The binder covered a stretch of dihydrofolate reductase where two short helices and their neighbouring loops presented a hydrophobic patch ringed by charged side chains. The binder itself was a helical miniprotein of 71 residues, which met this surface mainly with its second and third helices.

Target sequence: MQQANWTLVVAVAQNGTIGRNGDLPWRLSSDLKRFKKMTMGHCLLMGRKTYESIGRPLPGRQTIVLSRRGCDVAEGIRVVGNIDEVQDLVEDGRQVMVVGGAQVYRSALKNCTRAWITRVLAEIEGDATFAPLPSNEWCLESTEGFPEGPTDEFPTQLEVWRRRADS

Starting binder: EAERRIREAFRRLLRLIRRLAERYGESVFESMLRQFLSKARRNPRKGNRERFLRFLEDLIEFYEILFGDDR

All structures and changes in binding described here came from computation, and none was measured. Each step applied one or two mutations to the baseline, the best design up to that point.

## Step 1: position 71

R to Q at position 71 tied with the baseline in predicted binding. Neither side chain made lasting contact with the target from the binder's tail, so the lost charge had no evident role there. The baseline stayed.

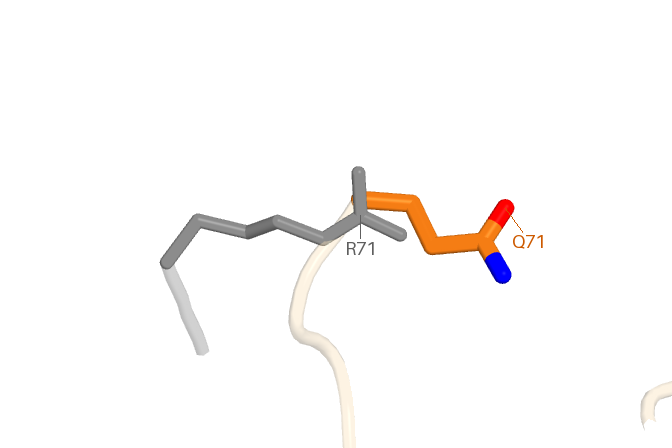
R to Q at position 71, with the old binder overlaid on the new pose, the old side chain gray, the new one orange, and no target residue (otherwise blue) near enough to draw. Here and below, any dashes link polar atoms that lie close in one sampled model; the text counts only contacts that most of the models share.

## Step 2: positions 38 and 58

S to R at position 38 and D to R at position 58 brought no real change in predicted binding. On helix 3, the binder's D58 had formed a salt bridge with target R27. The arginine gave that up, but still lay against R27 and hydrogen-bonded to the backbone of target L24. On helix 2, the new R38 only grazed target E52. The exchanges may have cancelled out, and neither mutation was kept.

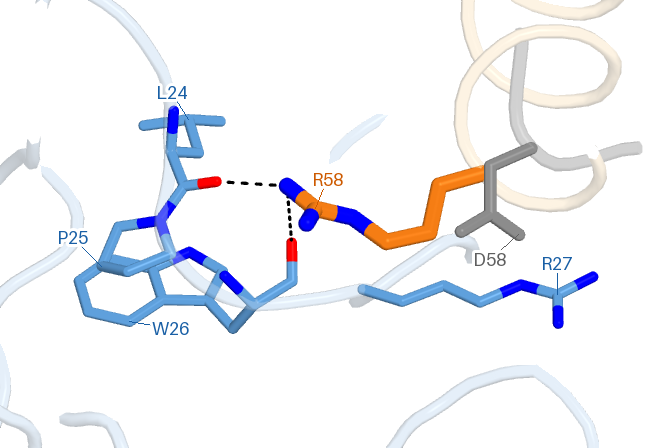
D to R at position 58, beside target L24, P25, W26 and R27.

## Step 3: positions 57 and 58

E to L at position 57 and D to R at position 58 strengthened the predicted interaction. The binder's E57 had only brushed target R27, whereas leucine rested against it, plausibly using the nonpolar stem of that arginine. Binder R58 also lay along R27 and formed a salt bridge with target D23, which lost its bridge to binder R42. Neither mutation was tested alone, so the credit belonged to the pair, and both entered the baseline.

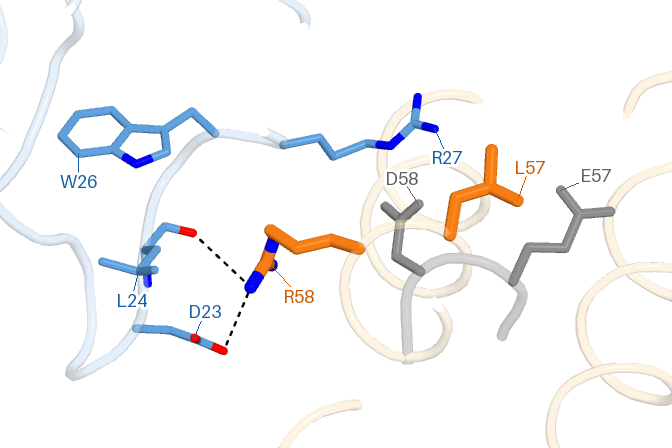
E to L at position 57 and D to R at position 58, with target D23, L24, W26 and R27.

## Step 4: positions 28 and 67

V to A at position 28 and F to M at position 67 impaired predicted binding, and the variant could not be placed reliably on the target. The binder's V28 had touched target R56, while its F67 had covered target I54, R56, L58 and P59. A shorter side chain and the loss of a flat ring probably left this patch poorly filled, though their effects could not be separated. Both were dropped.

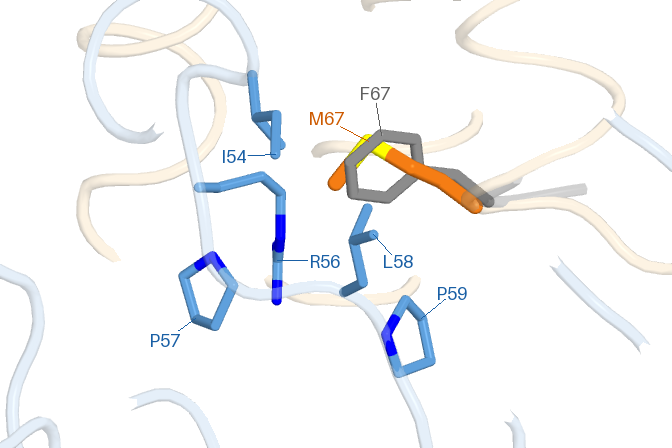
F to M at position 67, among target I54, R56, P57, L58 and P59.

## Step 5: position 39

With K to H at position 39, the predicted advantage went to the variant. The lysine had bridged to target D23 and bonded to the backbone of target S53, yet histidine held no persistent contact. Nearby, binder Q35 gained a hydrogen bond to the S53 backbone, and binder R42 gained one to the backbone of target N21. Removing the lysine may have let its neighbours settle, but the histidine's own contacts did not explain the gain. H39 was carried forward.

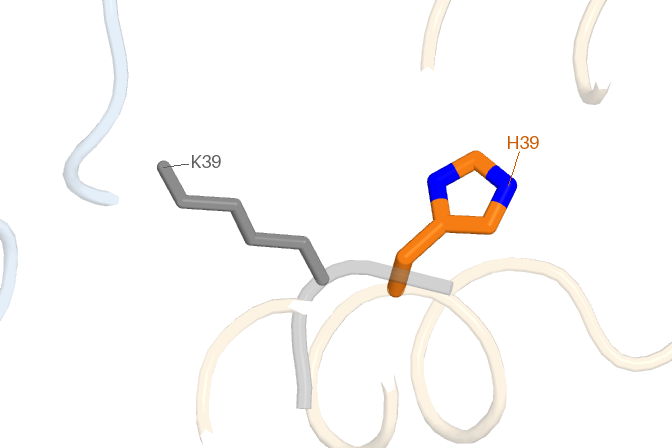
K to H at position 39, with the old binder overlaid on the new pose and no target residue close enough to show.

## Step 6: positions 62 and 63

F to Y at position 62 and Y to F at position 63 caused a large regression in predicted binding and left the binding mode uncertain. The binder's F62 had nestled against target L32 and I54, where an added hydroxyl could be costly to bury. Its Y63 had hydrogen-bonded to the backbone of target S53 and I54, which a phenylalanine side chain cannot do. Either change could have hurt, and neither was kept.

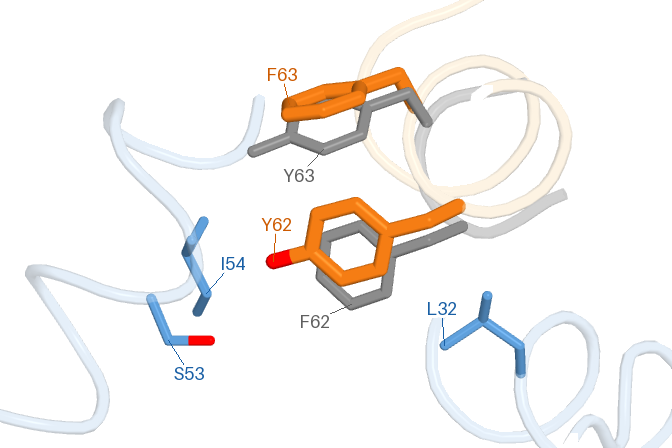
F to Y at position 62 and Y to F at position 63, near target L32, S53 and I54.

## Step 7: positions 37 and 63

L to E at position 37 and Y to F at position 63 weakened the predicted interaction. Without its hydroxyl, binder residue 63 lost its bonds to the target backbone, and binder F62 slipped off target L32. Position 37 stayed clear of the target, although a charge there might have disturbed the binder's own fold. The missing hydroxyl was the more direct explanation, but it was not isolated. The baseline stood.

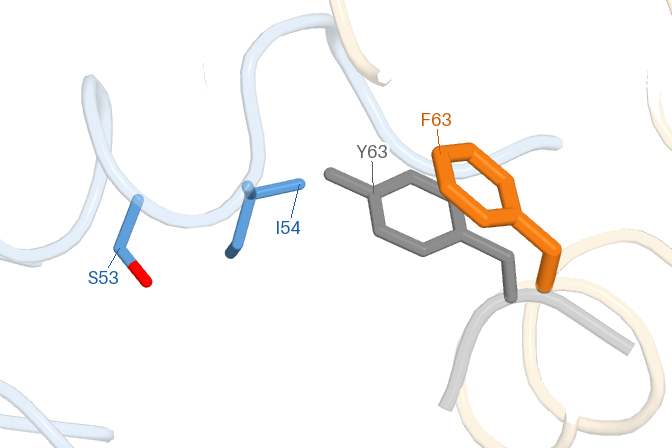
Y to F at position 63, next to target S53 and I54.

## Step 8: positions 58 and 61

R to S at position 58 and E to D at position 61 reduced predicted binding. Serine reached neither target D23 nor R27, both of which the binder's R58 had engaged. Aspartate kept the salt bridge from position 61 to target R27 but lost touch with target T151. Binder R42 recovered its bridge to D23, apparently without making up the difference. Reach seemed to matter here, and both mutations were discarded.

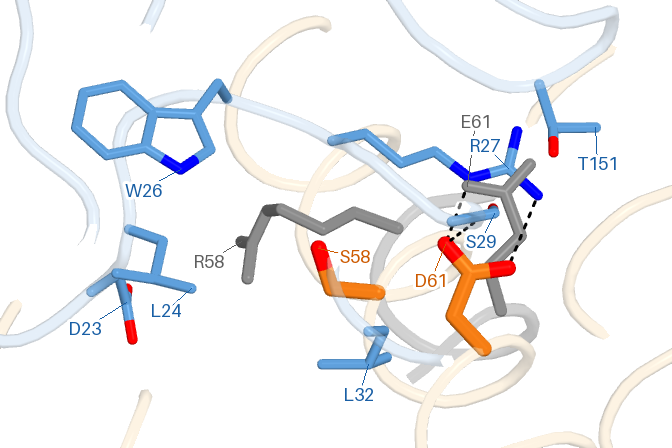
R to S at position 58 and E to D at position 61, with target residues including D23, R27, S29 and T151.

## Step 9: positions 35 and 66

Q to D at position 35 and L to V at position 66 lost heavily to the baseline in predicted binding, with no dependable placement on the target. The binder's Q35 had bonded to the backbone of target S53, and its L66 had reached target F35 and L58. Both replacements were shorter and less suited to a helix, and aspartate may also have faced backbone carbonyls unfavorably. The cause remained unresolved, and neither was kept.

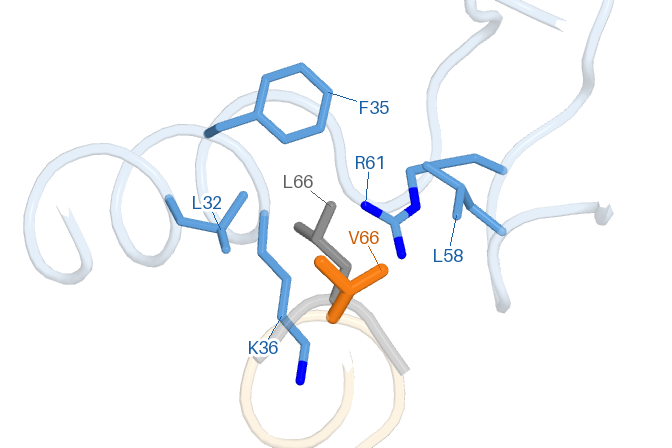
L to V at position 66, facing target L32, F35, K36, L58 and R61.

## Step 10: positions 35 and 51

Q to L at position 35 and R to E at position 51 improved on the baseline in predicted binding. Leucine traded the glutamine's hydrogen bond for a close fit along target S53, I54 and G55, while binder S27 and S31 gained hydrogen bonds with target R56. This suggested that nonpolar cover suited that turn of the target. Position 51 made no lasting contact, but an indirect effect of its charge reversal could not be excluded. Both joined the baseline.

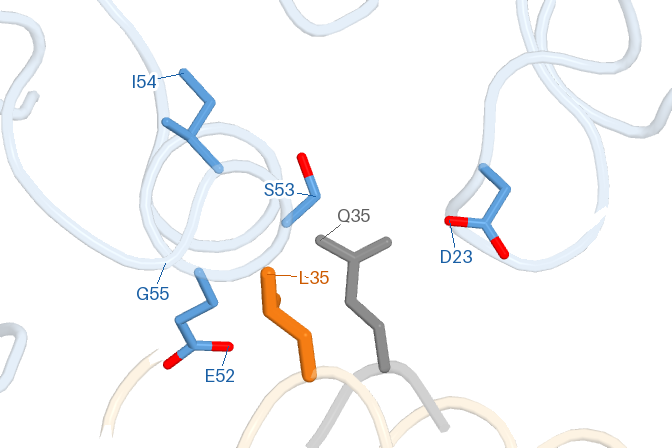
Q to L at position 35, with target D23, E52, S53, I54 and G55.

## Step 11: positions 28 and 67

V to F at position 28 and F to Y at position 67 weakened the modelled interaction. Locally, both looked productive: binder F28 leaned on target R56, and binder Y67 added hydrogen bonds to the backbone of target R56 and P57. However, binder L35 lost target I54 and binder Y63 lost R56, so the extra bulk may have displaced the surrounding interface. Both were dropped.

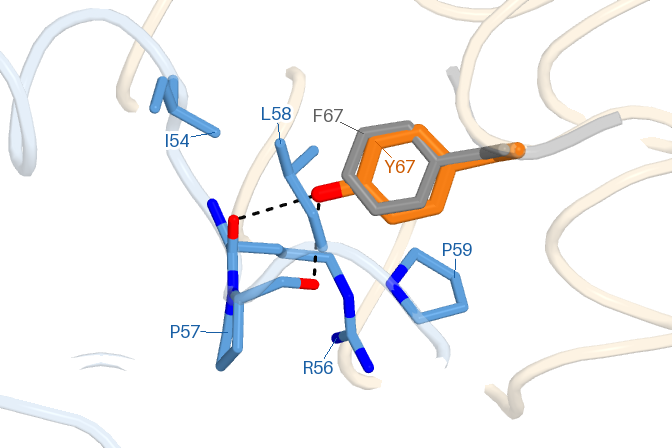
F to Y at position 67, beside target I54, R56, P57, L58 and P59.

## Step 12: position 66

L to E at position 66 did not appreciably move predicted binding. Glutamate gave up the leucine's contact with target F35, stayed against target K36 and L58, and formed a salt bridge with target R61. The site lay where hydrophobic surface met basic residues, which could explain why either side chain served. The baseline retained leucine.

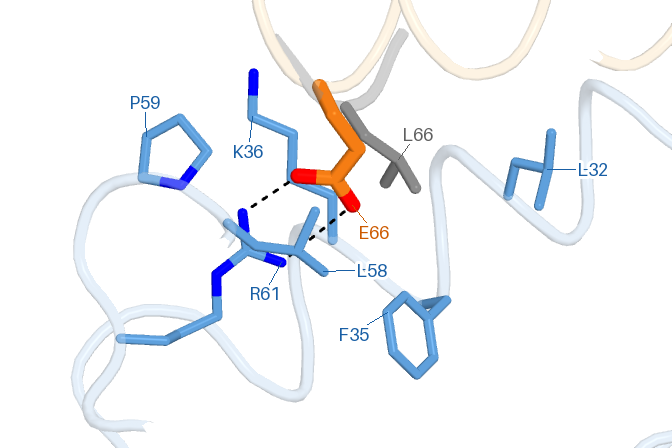
L to E at position 66, with target residues including F35, K36, L58 and R61.

## Step 13: position 65

With I to Q at position 65, the predictions favored the baseline by a wide margin and gave no trustworthy pose for the variant. The binder's I65 had fitted against S29, L32 and K33 on a target helix, with its backbone bonded to target K36. A flexible, polar glutamine probably could not replace that compact hydrophobic fit. As a lone mutation, it gave direct evidence for the importance of I65, which was retained.

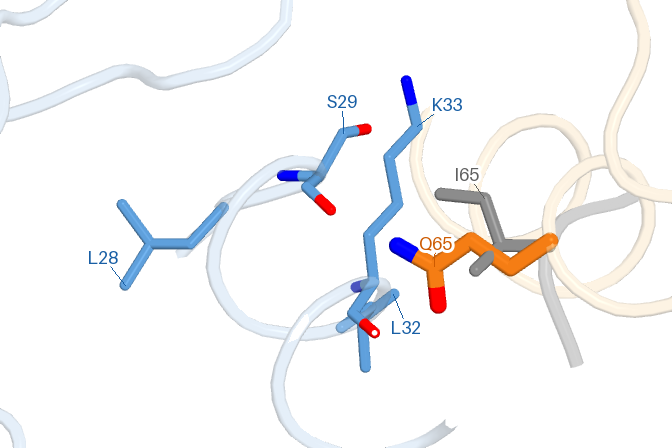
I to Q at position 65, overlaid on the earlier design's pose, near target L28, S29, L32 and K33.

## Step 14: positions 42 and 58

R to H at position 42 and R to Y at position 58 produced a steep predicted regression, and the complex could not be modelled with confidence. Both binder arginines had formed salt bridges with target D23. R42 had also held target N21, and R58 had lain against target R27. Losing both positive charges probably left this loop unsecured, though the share of each was unknown. The arginines stayed.

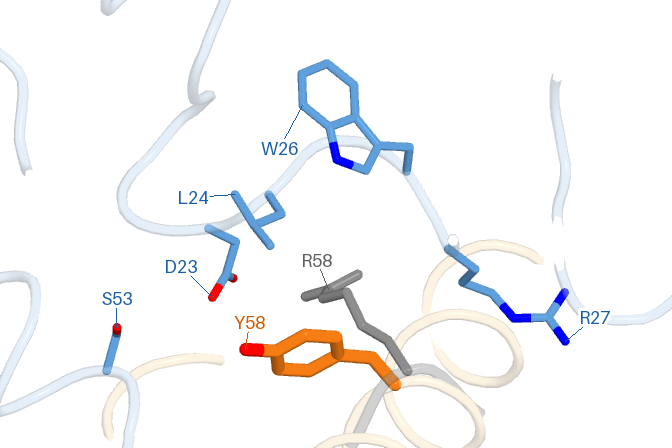
R to Y at position 58, overlaid on the earlier design's pose, with target D23, L24, W26, R27 and S53.

## Step 15: positions 38 and 66

S to R at position 38 and L to E at position 66 strengthened the predicted interaction. Where serine had made no lasting contact, binder R38 bonded to the backbone of target G22, rested on target S53 and bridged to target D23 as binder R42 let go of it. Binder E66 again paired with target R61.

Because the glutamate alone had tied on this same baseline, R38 appeared to make the difference, at least alongside E66. It had only grazed the target in step 2, so its value probably depended on its surroundings. Both mutations were adopted.

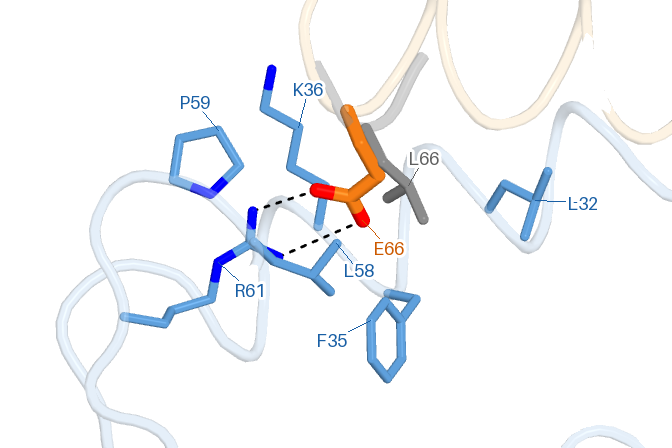
L to E at position 66, among target L32, F35, K36, L58, P59 and R61.

## Step 16: positions 49 and 67

R to D at position 49 and F to Y at position 67 impaired predicted binding. Binder Y67 preserved the ring's contacts with target R56, L58 and P59 and added a hydrogen bond to the backbone of target P57, while binder R42 lost a backbone bond to target N21. Position 49 stayed out of the interface. The contacts offered no clear explanation, although tyrosine at 67 had now appeared in two losing pairs. Neither mutation was kept.

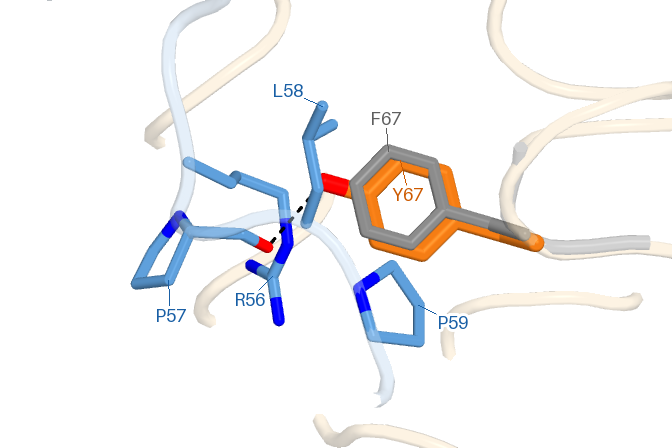
F to Y at position 67, against target R56, P57, L58 and P59.

## The resulting design

The best design was the one from step 15, predicted to bind far better than the start through a confidently modelled interface. It carried L35, R38, H39, E51, L57, R58 and E66.

Final binder: EAERRIREAFRRLLRLIRRLAERYGESVFESMLRLFLRHARRNPRKGNREEFLRFLLRLIEFYEIEFGDDR

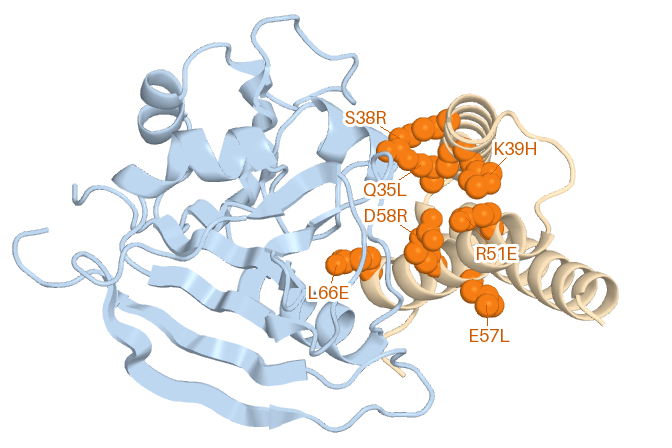
The whole final complex, with the target pale blue, the binder pale orange and the side chains that differ from the start as orange spheres.

## What the predictions favored

At the centre, the predictions favored hydrophobic binder side chains: I65 against the helix bearing target L32, F62 against target L32, I54 and L58, F67 over target R56, L58 and P59, and L35 along target S53 to G55. Binder Y63 supplied a hydroxyl for the backbone of target I54.

At the rim, they favored long side chains. Binder R38 and R58 paired with target D23, R42 held target N21, and L57 and E61 met target R27 with nonpolar contact and opposite charge respectively. Position 66 accepted leucine or glutamate, and position 39 did better with histidine than lysine despite the lost salt bridge.

The clearest thing to avoid was polar glutamine at 65. Designs also fared worse when they replaced F62, Y63 or F67, shortened the side chains at 35 and 66 or at 58 and 61, or removed the arginines at 42 and 58, although all that evidence came from paired mutations. An added hydrogen bond did not by itself assure better predicted binding.